# Mutating a nanobody against a TlpA family protein disulfide reductase

The target, a TlpA family protein disulfide reductase from Gammaproteobacteria: MKKITQWLGVAVLTVSSTLTMAADTLNLDAYKGKVVYVDFWASWCGPCRESFPWMKKIQQQYGKDGLVVIAVNVDQEKKLADDFLTEFKPEFKVLFDKEGKLADDFKVSSMPSSYVIDREGKPRFKHKGFHGNKQAQYESELLSLLNEK

The starting nanobody binder, numbered sequentially along its chain: QVQLQESGGGLVQPGGSLRLSCAASGFTFDYYGMSWVRQAPEKGLEWVSTIGPGGGSTYYKDSVKGRFTVSRDNAKNTLYLQMNSLKPEDAAQYYCARGGPPGPRFKRSFLDLRGQGTQVTVSS

Predicted structure:
């Protein structure tokens, strides 16, 4: 899913953040060469409370190997997301999808949903939900993509 | 299978109170946030309130804040909505749902509605 690489000139996005409550964007071209784990989450999502510690762990463990974890929030009220983040203190990137555009683009139908994107920007794996007994499978998928050139 | 069964609706005068209940089965109840939504005749589905899995976090549509209280009893797999100071505009079919409030539009709702709902009628 490659979107809006050219308009995402980082300087323009930075200026917009200081002037308005503009929605965050995701430019996958900026992550070419990286394996990107995109996770859609909400403060009311029970399984998200289990996935966040795991995502923090894999970001710490595989970041130097080229893994980037990006958590995309879909809460209607940003403060509720902020309260969740204060509890879990993620050490990975968080985006706020206030207008629902990212969730629409990814065709998110359940919560959480995650997408693993290879170093060429191609979606390779999709997960509906987060299942603790599948963590080894999730990690094996990441490793296989991280080992690709 | 997820099953949700609402009850407690009825006819009430403006200013009155009702308490709705929702019995849940077929899933691990305390794993999920739960919501109340409502639908008036010829209108779309409207989110009313959400409560987090543990019951400590509650969220309300602005027009019901201070009048409605959402709660849950995880030992009984039951969701509640206490509705006080009811107004004619609160009249609707009320549904409980698994999940949280939608984004900017109901089309992006992450709610799993499985019950038949319970009717709340407010008449002068």
């Amino acid at each position: 899913m490659k979107k809006i690489t050219q308009w995402l000139g980082v300087a323009v996005l930075t200026v917009s953040s200081t002037l308005t409550m503009a929605a965050d964007t995701l430019n996958l071209d900026a992550y070419k060469g990286k394996v990107v784990y995109v996770d859609f989450w909400a403060s009311w999502c029970g399984p998200c409370r289990e996935s966040f510690p795991w995502m923090k762990k894999i970001q710490q463990q595989y970041g130097k190997d080229g893994l980037v974890v990006i958590a995309v929030n879909v809460d209607q009220e940003k403060k509720l997301a902020d309260d969740f983040l204060t509890e879990f203190k993620p050490e990975f990137k968080v985006l706020f999808d206030k207008e629902g555009k990212l969730a629409d683009d990814f065709k998110v139908s359940s919560m959480p949903s995650s997408y693993v994107i290879d170093r060429e920007g191609k979606p390779r794996f999709k997960h509906k939900g987060f299942h603790g007994n599948k963590q080894a499978q999730y990690e094996s998928e990441l490793l296989s993509l991280l080992n690709e050139k | 299978q997820v099953q949700l069964q609402e009850s407690g609706g009825g006819l009430v005068q403006p200013g009155g109170s009702l308490r709705l209940s929702c019995a849940a089965s077929g899933f691990t109840f305390d794993y999920y946030g739960m919501s109340w939504v409502r639908q008036a005749p010829e209108k779309g589905l409207e989110w009313v309130s959400t409560i987090g899995p543990g019951g400590g976090s509650t969220y309300y549509k602005d027009s019901v804040k201070g009048r409605f209280t959402v709660s849950r009893d995880n030992a009984k797999n039951t969701l509640y909505l206490q509705m006080n100071s009811l107004k004619p505009e609160d009249a609707a079919q009320y549904y409980c749902a698994r999940g949280g409030p939608p984004g900017p539009r109901f089309k992006r709702s992450f709610l799993d509605l499985r019950g038949q709902g319970t009717q709340v009628t407010v008449s002068s």

Every structure and outcome here reflects a model's prediction of the interface, not a laboratory measurement.

## Candidate 1: L111F

L111F left the binder's predicted affinity about unchanged. The starting design had no reliable placement on the target, and the new phenylalanine in CDR3, the third binding loop, found no lasting contact. The starting design remained the template, the best design so far and the base for further mutations.

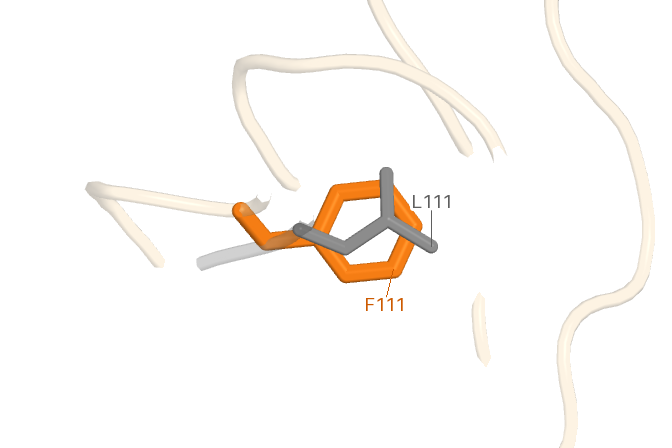
Binder mutation L111F, with the old side chain gray and the new orange; target residues, blue in close-ups, were too distant to draw. Only one of the repeated predictions is pictured each time, with dashes for its possible hydrogen bonds; the discussion ignores those that don't recur across predictions.

## Candidate 2: R105S/S109L

In silico, the R105S/S109L variant's affinity improved over the template. The binder now settled into a defined pose, with its S105 grazing target K98, E99 and G100 and its L109 making no consistent contact. Removing a long, positive side chain near target K98 may have helped, but neither mutation was tested alone. Both were carried forward.

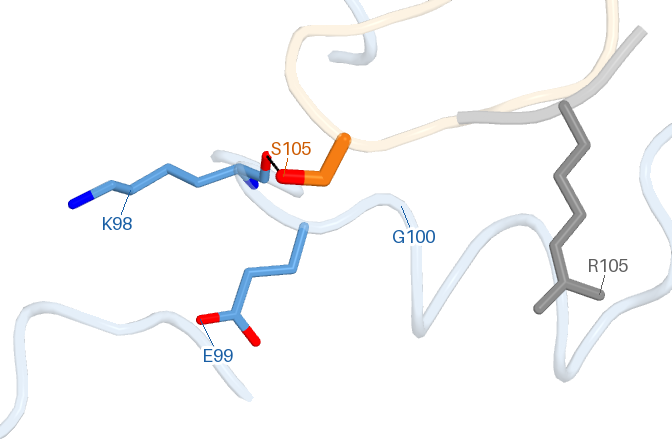
R105S near target K98, E99 and G100, with the old binder laid onto the new pose.

## Candidate 3: Y31L/P53I

The predicted effect of Y31L/P53I on binding, judged against the template, was a large reduction. Binder Y31 had rested against target G46, P47 and E50 and hydrogen-bonded to E50, while binder P53 had leaned on target W44. The variant could not be placed reliably. Leucine lacks tyrosine's hydroxyl and isoleucine lacks proline's backbone constraint, so either could have contributed. Neither was kept.

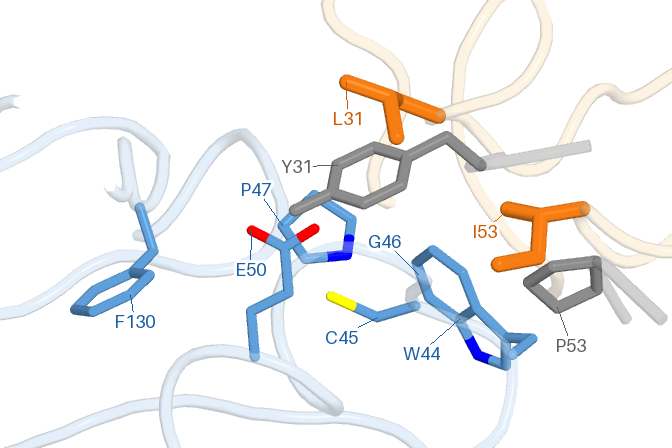
Y31L/P53I with target W44, G46, P47, E50 and their neighbours.

## Candidate 4: G33A

In the model, G33A looked like a far better binder than the template. Binder G33, in CDR1, had made a backbone hydrogen bond with target W44; alanine instead packed against that tryptophan.

Elsewhere, binder P53 left target W44, but binder S105 gained a hydrogen bond to the target E99 backbone, binder R108 reached target A103, and binder F110 reached target V74. A methyl group suits a tryptophan's nonpolar surface, and it may have reseated the whole interface. G33A joined the template.

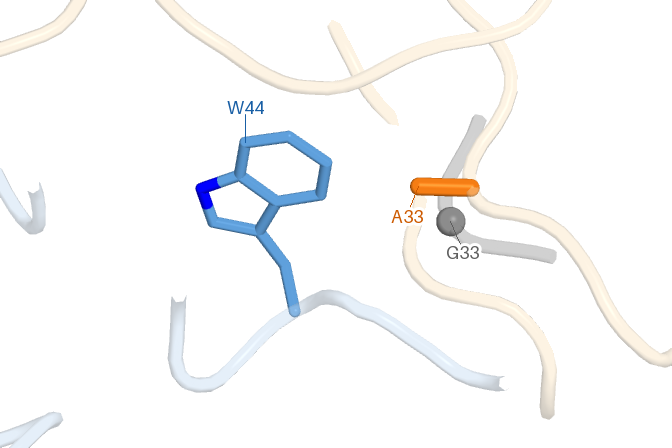
G33A beside target W44.

## Candidate 5: P53S/P104N

The model's output for P53S/P104N was severely impaired binding. Binder P53 had only brushed target W44 and G46, whereas binder P104 had nestled against target V74, D75, K98 and E99. No dependable pose remained. Replacing both prolines may have loosened CDR2 and CDR3, and the template stood.

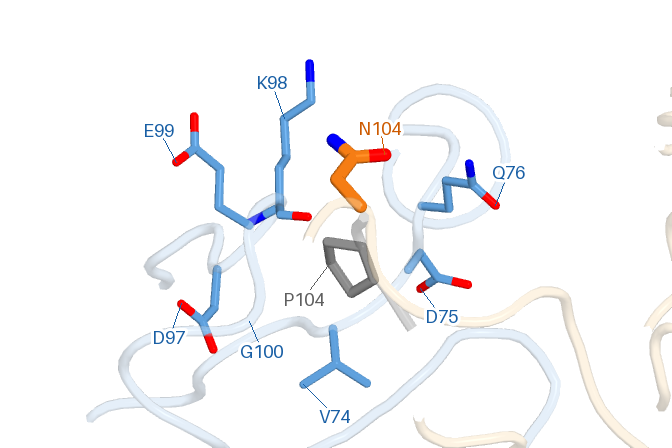
P104N with target V74, D75, K98, E99 and nearby residues.

## Candidate 6: G100I/P101V

G100I/P101V sharply lowered predicted affinity. Binder G100 had lain at the edge of target W44, with binder P101 pressed against it, and the variant lost its defined pose. Both replacements branch close to the backbone, which might have crowded the tryptophan or distorted the loop. The pair was discarded.

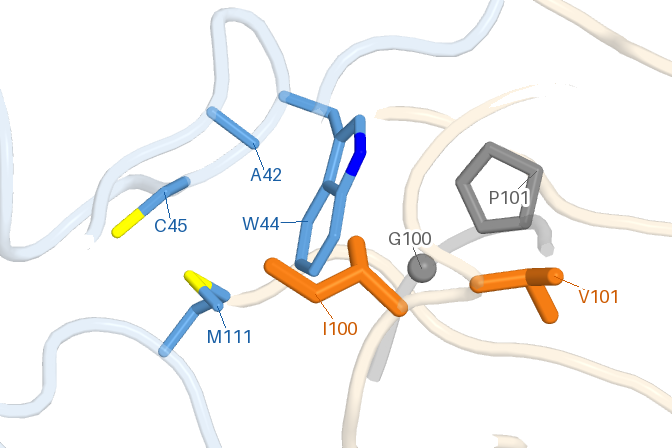
G100I/P101V laid onto the template's pose, with target A42, W44, C45 and M111.

## Candidate 7: F110Y

In silico, the F110Y variant's affinity declined relative to the template. Binder F110 had sat among target W44, V74, A103, V108 and M111, all nonpolar. Tyrosine kept these contacts except the one with A103. Its added hydroxyl was probably a poor match for such greasy surroundings, and phenylalanine stayed.

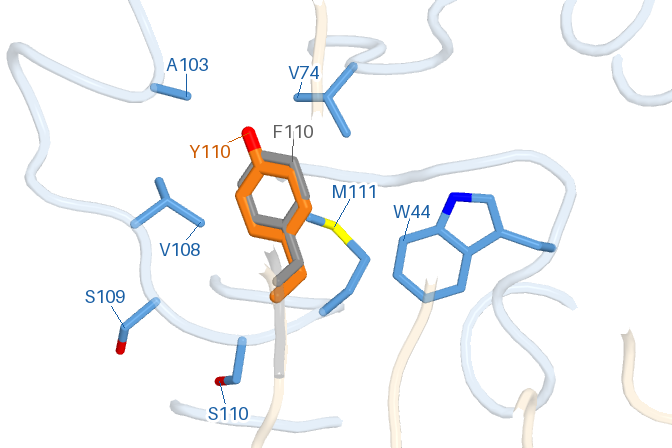
F110Y among target residues including W44, V74, A103, V108 and M111.

## Candidate 8: L111F

Judged against the current template, the computed effect of L111F was a large reduction in binding. Binder L111 had lightly touched target S109; with phenylalanine, the binder had no reliable placement. The same mutation had been neutral in the starting design, perhaps because there was then no settled interface for a bulkier ring to disturb. Leucine was retained.

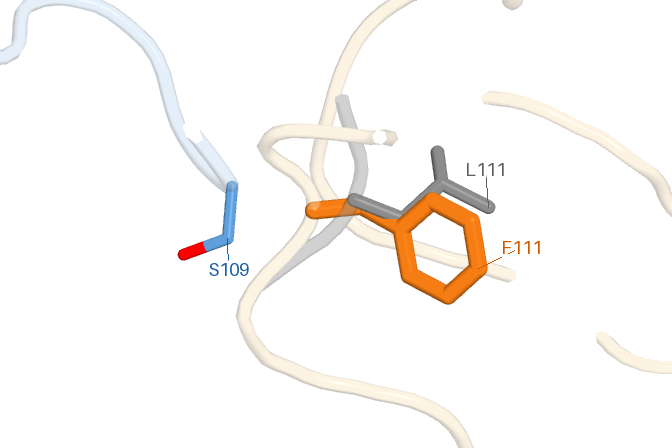
L111F laid onto the template's pose, beside target S109.

## Candidate 9: G100M/F106S

G100M/F106S looked like a far worse binder than the template in the prediction. Binder G100 had skimmed target W44 and binder F106 had lain against target Q76, but the variant found no convincing pose. Methionine may have been too large beside the tryptophan, though this pair could not separate the two effects. Neither mutation was kept.

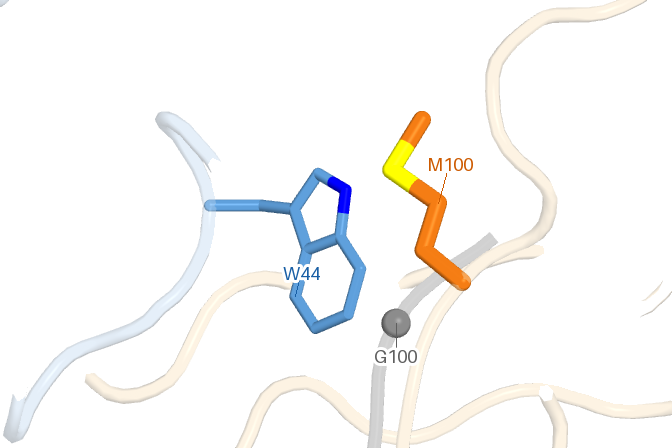
G100M beside target W44.

## Candidate 10: F106G

For F106G, the model reported improved binding. Glycine gave up the contact with target Q76, while binder P104 gained one with target G100. Binder Y31 stopped packing against target E50, and binder S105 lost its hydrogen bond to target E99.

These contacts did not readily explain the gain; glycine may have let CDR3 bend more comfortably. Since the ring was dispensable, its loss alone was unlikely to explain the previous candidate. F106G entered the template.

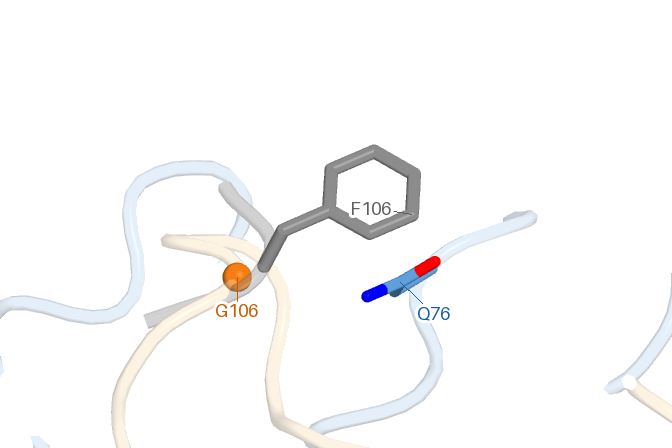
F106G beside target Q76.

## Candidate 11: R108W/L109H

R108W/L109H greatly lowered modelled affinity. Binder R108 had lain along target A103, D104 and K107, forming a salt bridge with D104 and a hydrogen bond to the target V108 backbone. Binder L109 had merely grazed target V108 and S109. The variant had no dependable pose, plausibly because tryptophan cannot supply arginine's charge, although histidine may also have contributed. The template was unchanged.

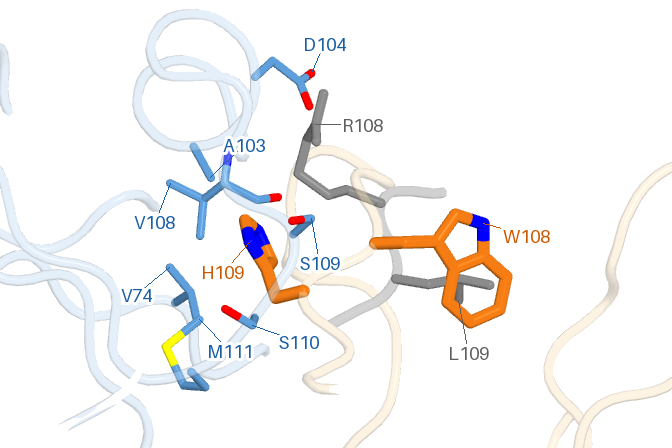
R108W/L109H laid onto the template's pose, near target A103, D104, V108 and S109.

## Candidate 12: L109D

The L109D variant's computed affinity fell below the template's. Aspartate brushed target V108 and S109 as leucine had. Binder D112 gained contact with target S110, but binder P104 left target G100, and binder L111 lost its backbone hydrogen bond with target S109. A charge at this marginal position may have shifted the neighbouring backbone. Leucine stayed.

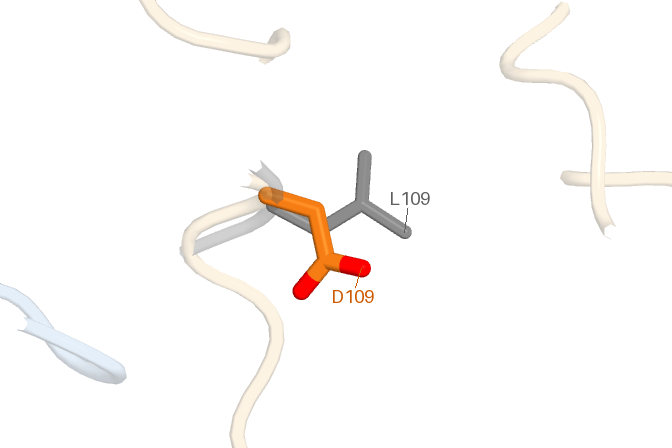
L109D, with no target residue close enough to draw.

## Candidate 13: P104A

The predicted effect of P104A, judged against the template, was neutral. Binder P104 had contacted target V74, K98, E99 and G100. Alanine still packed against K98 and E99 and made a backbone hydrogen bond with V74. Unlike proline, alanine has a backbone NH to donate, and the new bond may have offset the lost packing. The template kept proline.

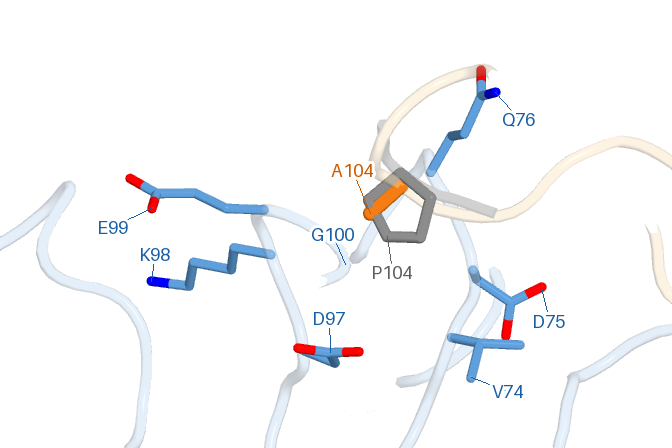
P104A with target V74, K98, E99, G100 and their neighbours.

## Candidate 14: F110I

As modelled, F110I looked like a far worse binder than the template. Isoleucine lost phenylalanine's contacts with target W44, V74, A103 and V108, lying against target S109, S110 and M111. Binder P104 shifted from target E99 and G100 toward D75 and Q76, and binder P102 lost its hydrogen bond to target Q76.

Being hydrophobic was apparently not enough: the site seemed to need the reach and flat shape of a phenyl ring. The mutation was dropped.

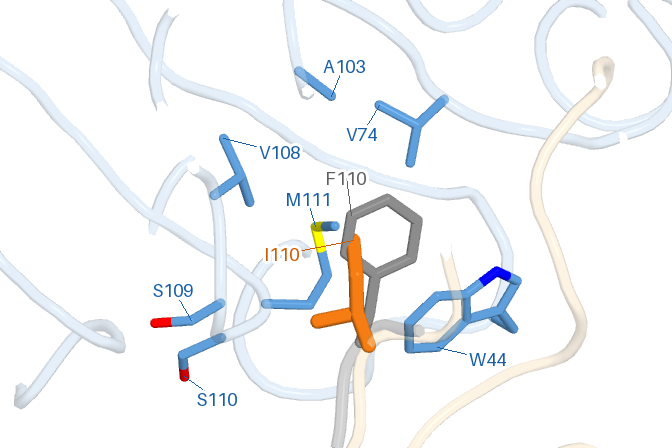
F110I with target W44, V74, A103 and V108 through M111.

## Candidate 15: R108K/L109F

The model's output for R108K/L109F was impaired binding. Lysine kept the hydrogen bond to the target V108 backbone and packed there, but lost arginine's salt bridge with target D104 and its contacts with target A103 and K107. Binder F109 only skimmed target S109. This suggested that arginine's shape mattered as well as its charge, though the second mutation left that uncertain. Neither was adopted.

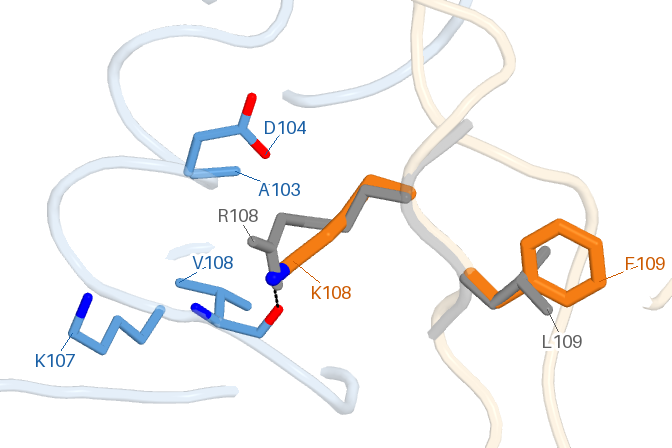
R108K/L109F with target A103, D104, K107 and V108.

## Candidate 16: A33Y/G100N

A33Y/G100N lowered predicted affinity steeply. Binder A33 had sat against target W44, with binder G100 just touching it, and enlarging both left no reliable pose. Space around the tryptophan was probably limited. Every replacement of binder G100 had fared badly, but always alongside another mutation. The template stood.

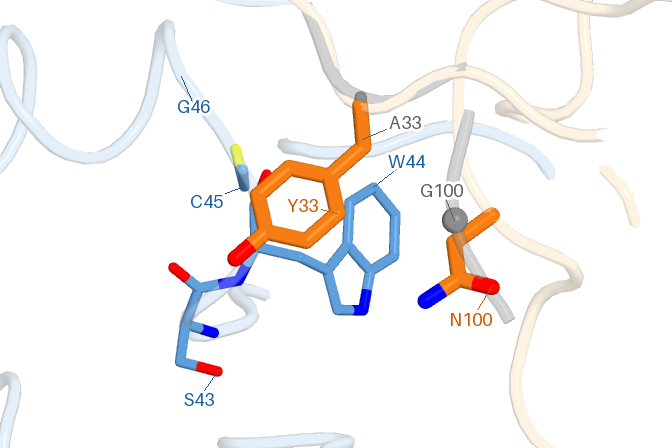
A33Y/G100N laid onto the template's pose, with target S43, W44, C45 and G46.

## Candidate 17: P102Y/F110Y

In silico, the P102Y/F110Y variant's affinity dropped far below the template's. Binder P102 had hydrogen-bonded through its backbone to target Q76. The new Y102 instead occupied target W44, V74, V108 and M111, much of binder F110's former site, while binder Y110 lay against target W44, S110 and M111.

The pose shifted, and binder Y31 exchanged target G46, P47 and E50 for R49. The two tyrosines may have competed for the same patch. Both were discarded.

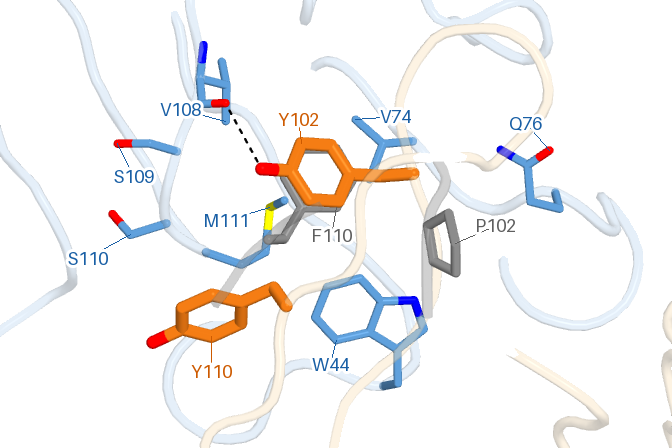
P102Y/F110Y with target W44, V74, Q76 and V108 through M111.

## Candidate 18: Y31V

Against the template, the computed effect of Y31V on binding was neutral. Valine preserved the packing against target G46 and P47 but lost the hydrogen bond to target E50, while binder D112 gained contact with target S110. That bond was apparently either dispensable or compensated. The template kept tyrosine.

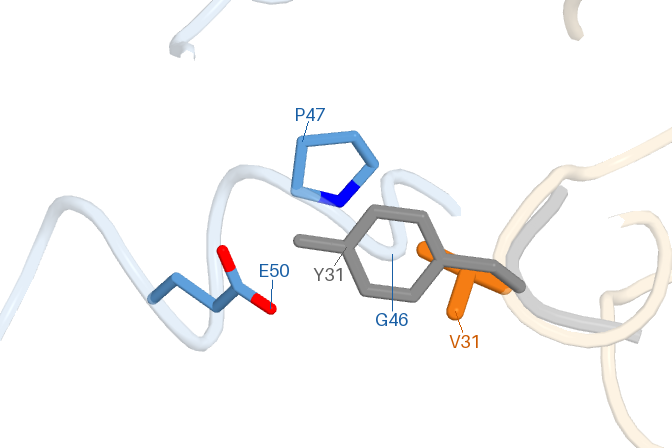
Y31V with target G46, P47 and E50.

## The final design: G33A/R105S/F106G/S109L

The best design was candidate 10, which had a confidently modelled interface and was predicted to bind far better than the start.

Its sequence: QVQLQESGGGLVQPGGSLRLSCAASGFTFDYYAMSWVRQAPEKGLEWVSTIGPGGGSTYYKDSVKGRFTVSRDNAKNTLYLQMNSLKPEDAAQYYCARGGPPGPSGKRLFLDLRGQGTQVTVSS

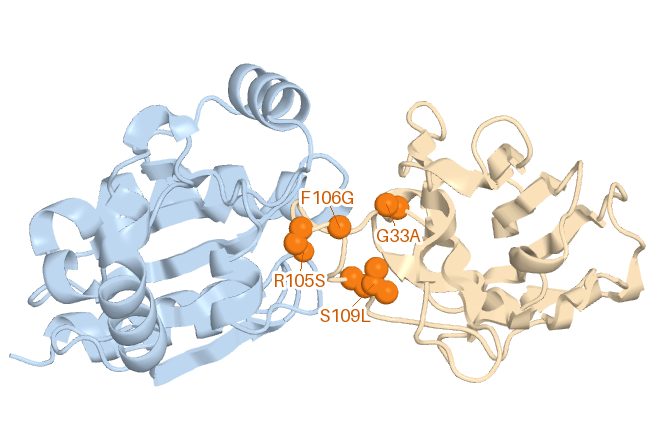
The whole final complex, with the target pale blue, the binder pale orange and the side chains that differ from the start as orange spheres.

## What this target wants from a binder

The predictions favored a phenylalanine at binder position 110, filling the nonpolar patch of target W44, V74, A103, V108 and M111. Beside it, they favored keeping binder R108, paired with target D104, and leucines at binder 109 and 111, where the L111 backbone bonded to target S109.

Around target W44, they favored compact binder residues: alanine at 33 most clearly, with G100 and P101 supported only by paired mutations. The backbone of binder P102 and G103 held target Q76, and small residues suited the following stretch, with proline or alanine at 104, serine at 105 and glycine at 106. Binder position 31 could cover target G46 and P47 with tyrosine or valine.

The changes to avoid, according to the predictions, were added bulk near target W44, a hydroxyl or a branched aliphatic side chain at binder 110, aspartate at 109 and phenylalanine at 111. With less certainty, they also disfavored replacing binder R108 or placing a competing ring at binder 102.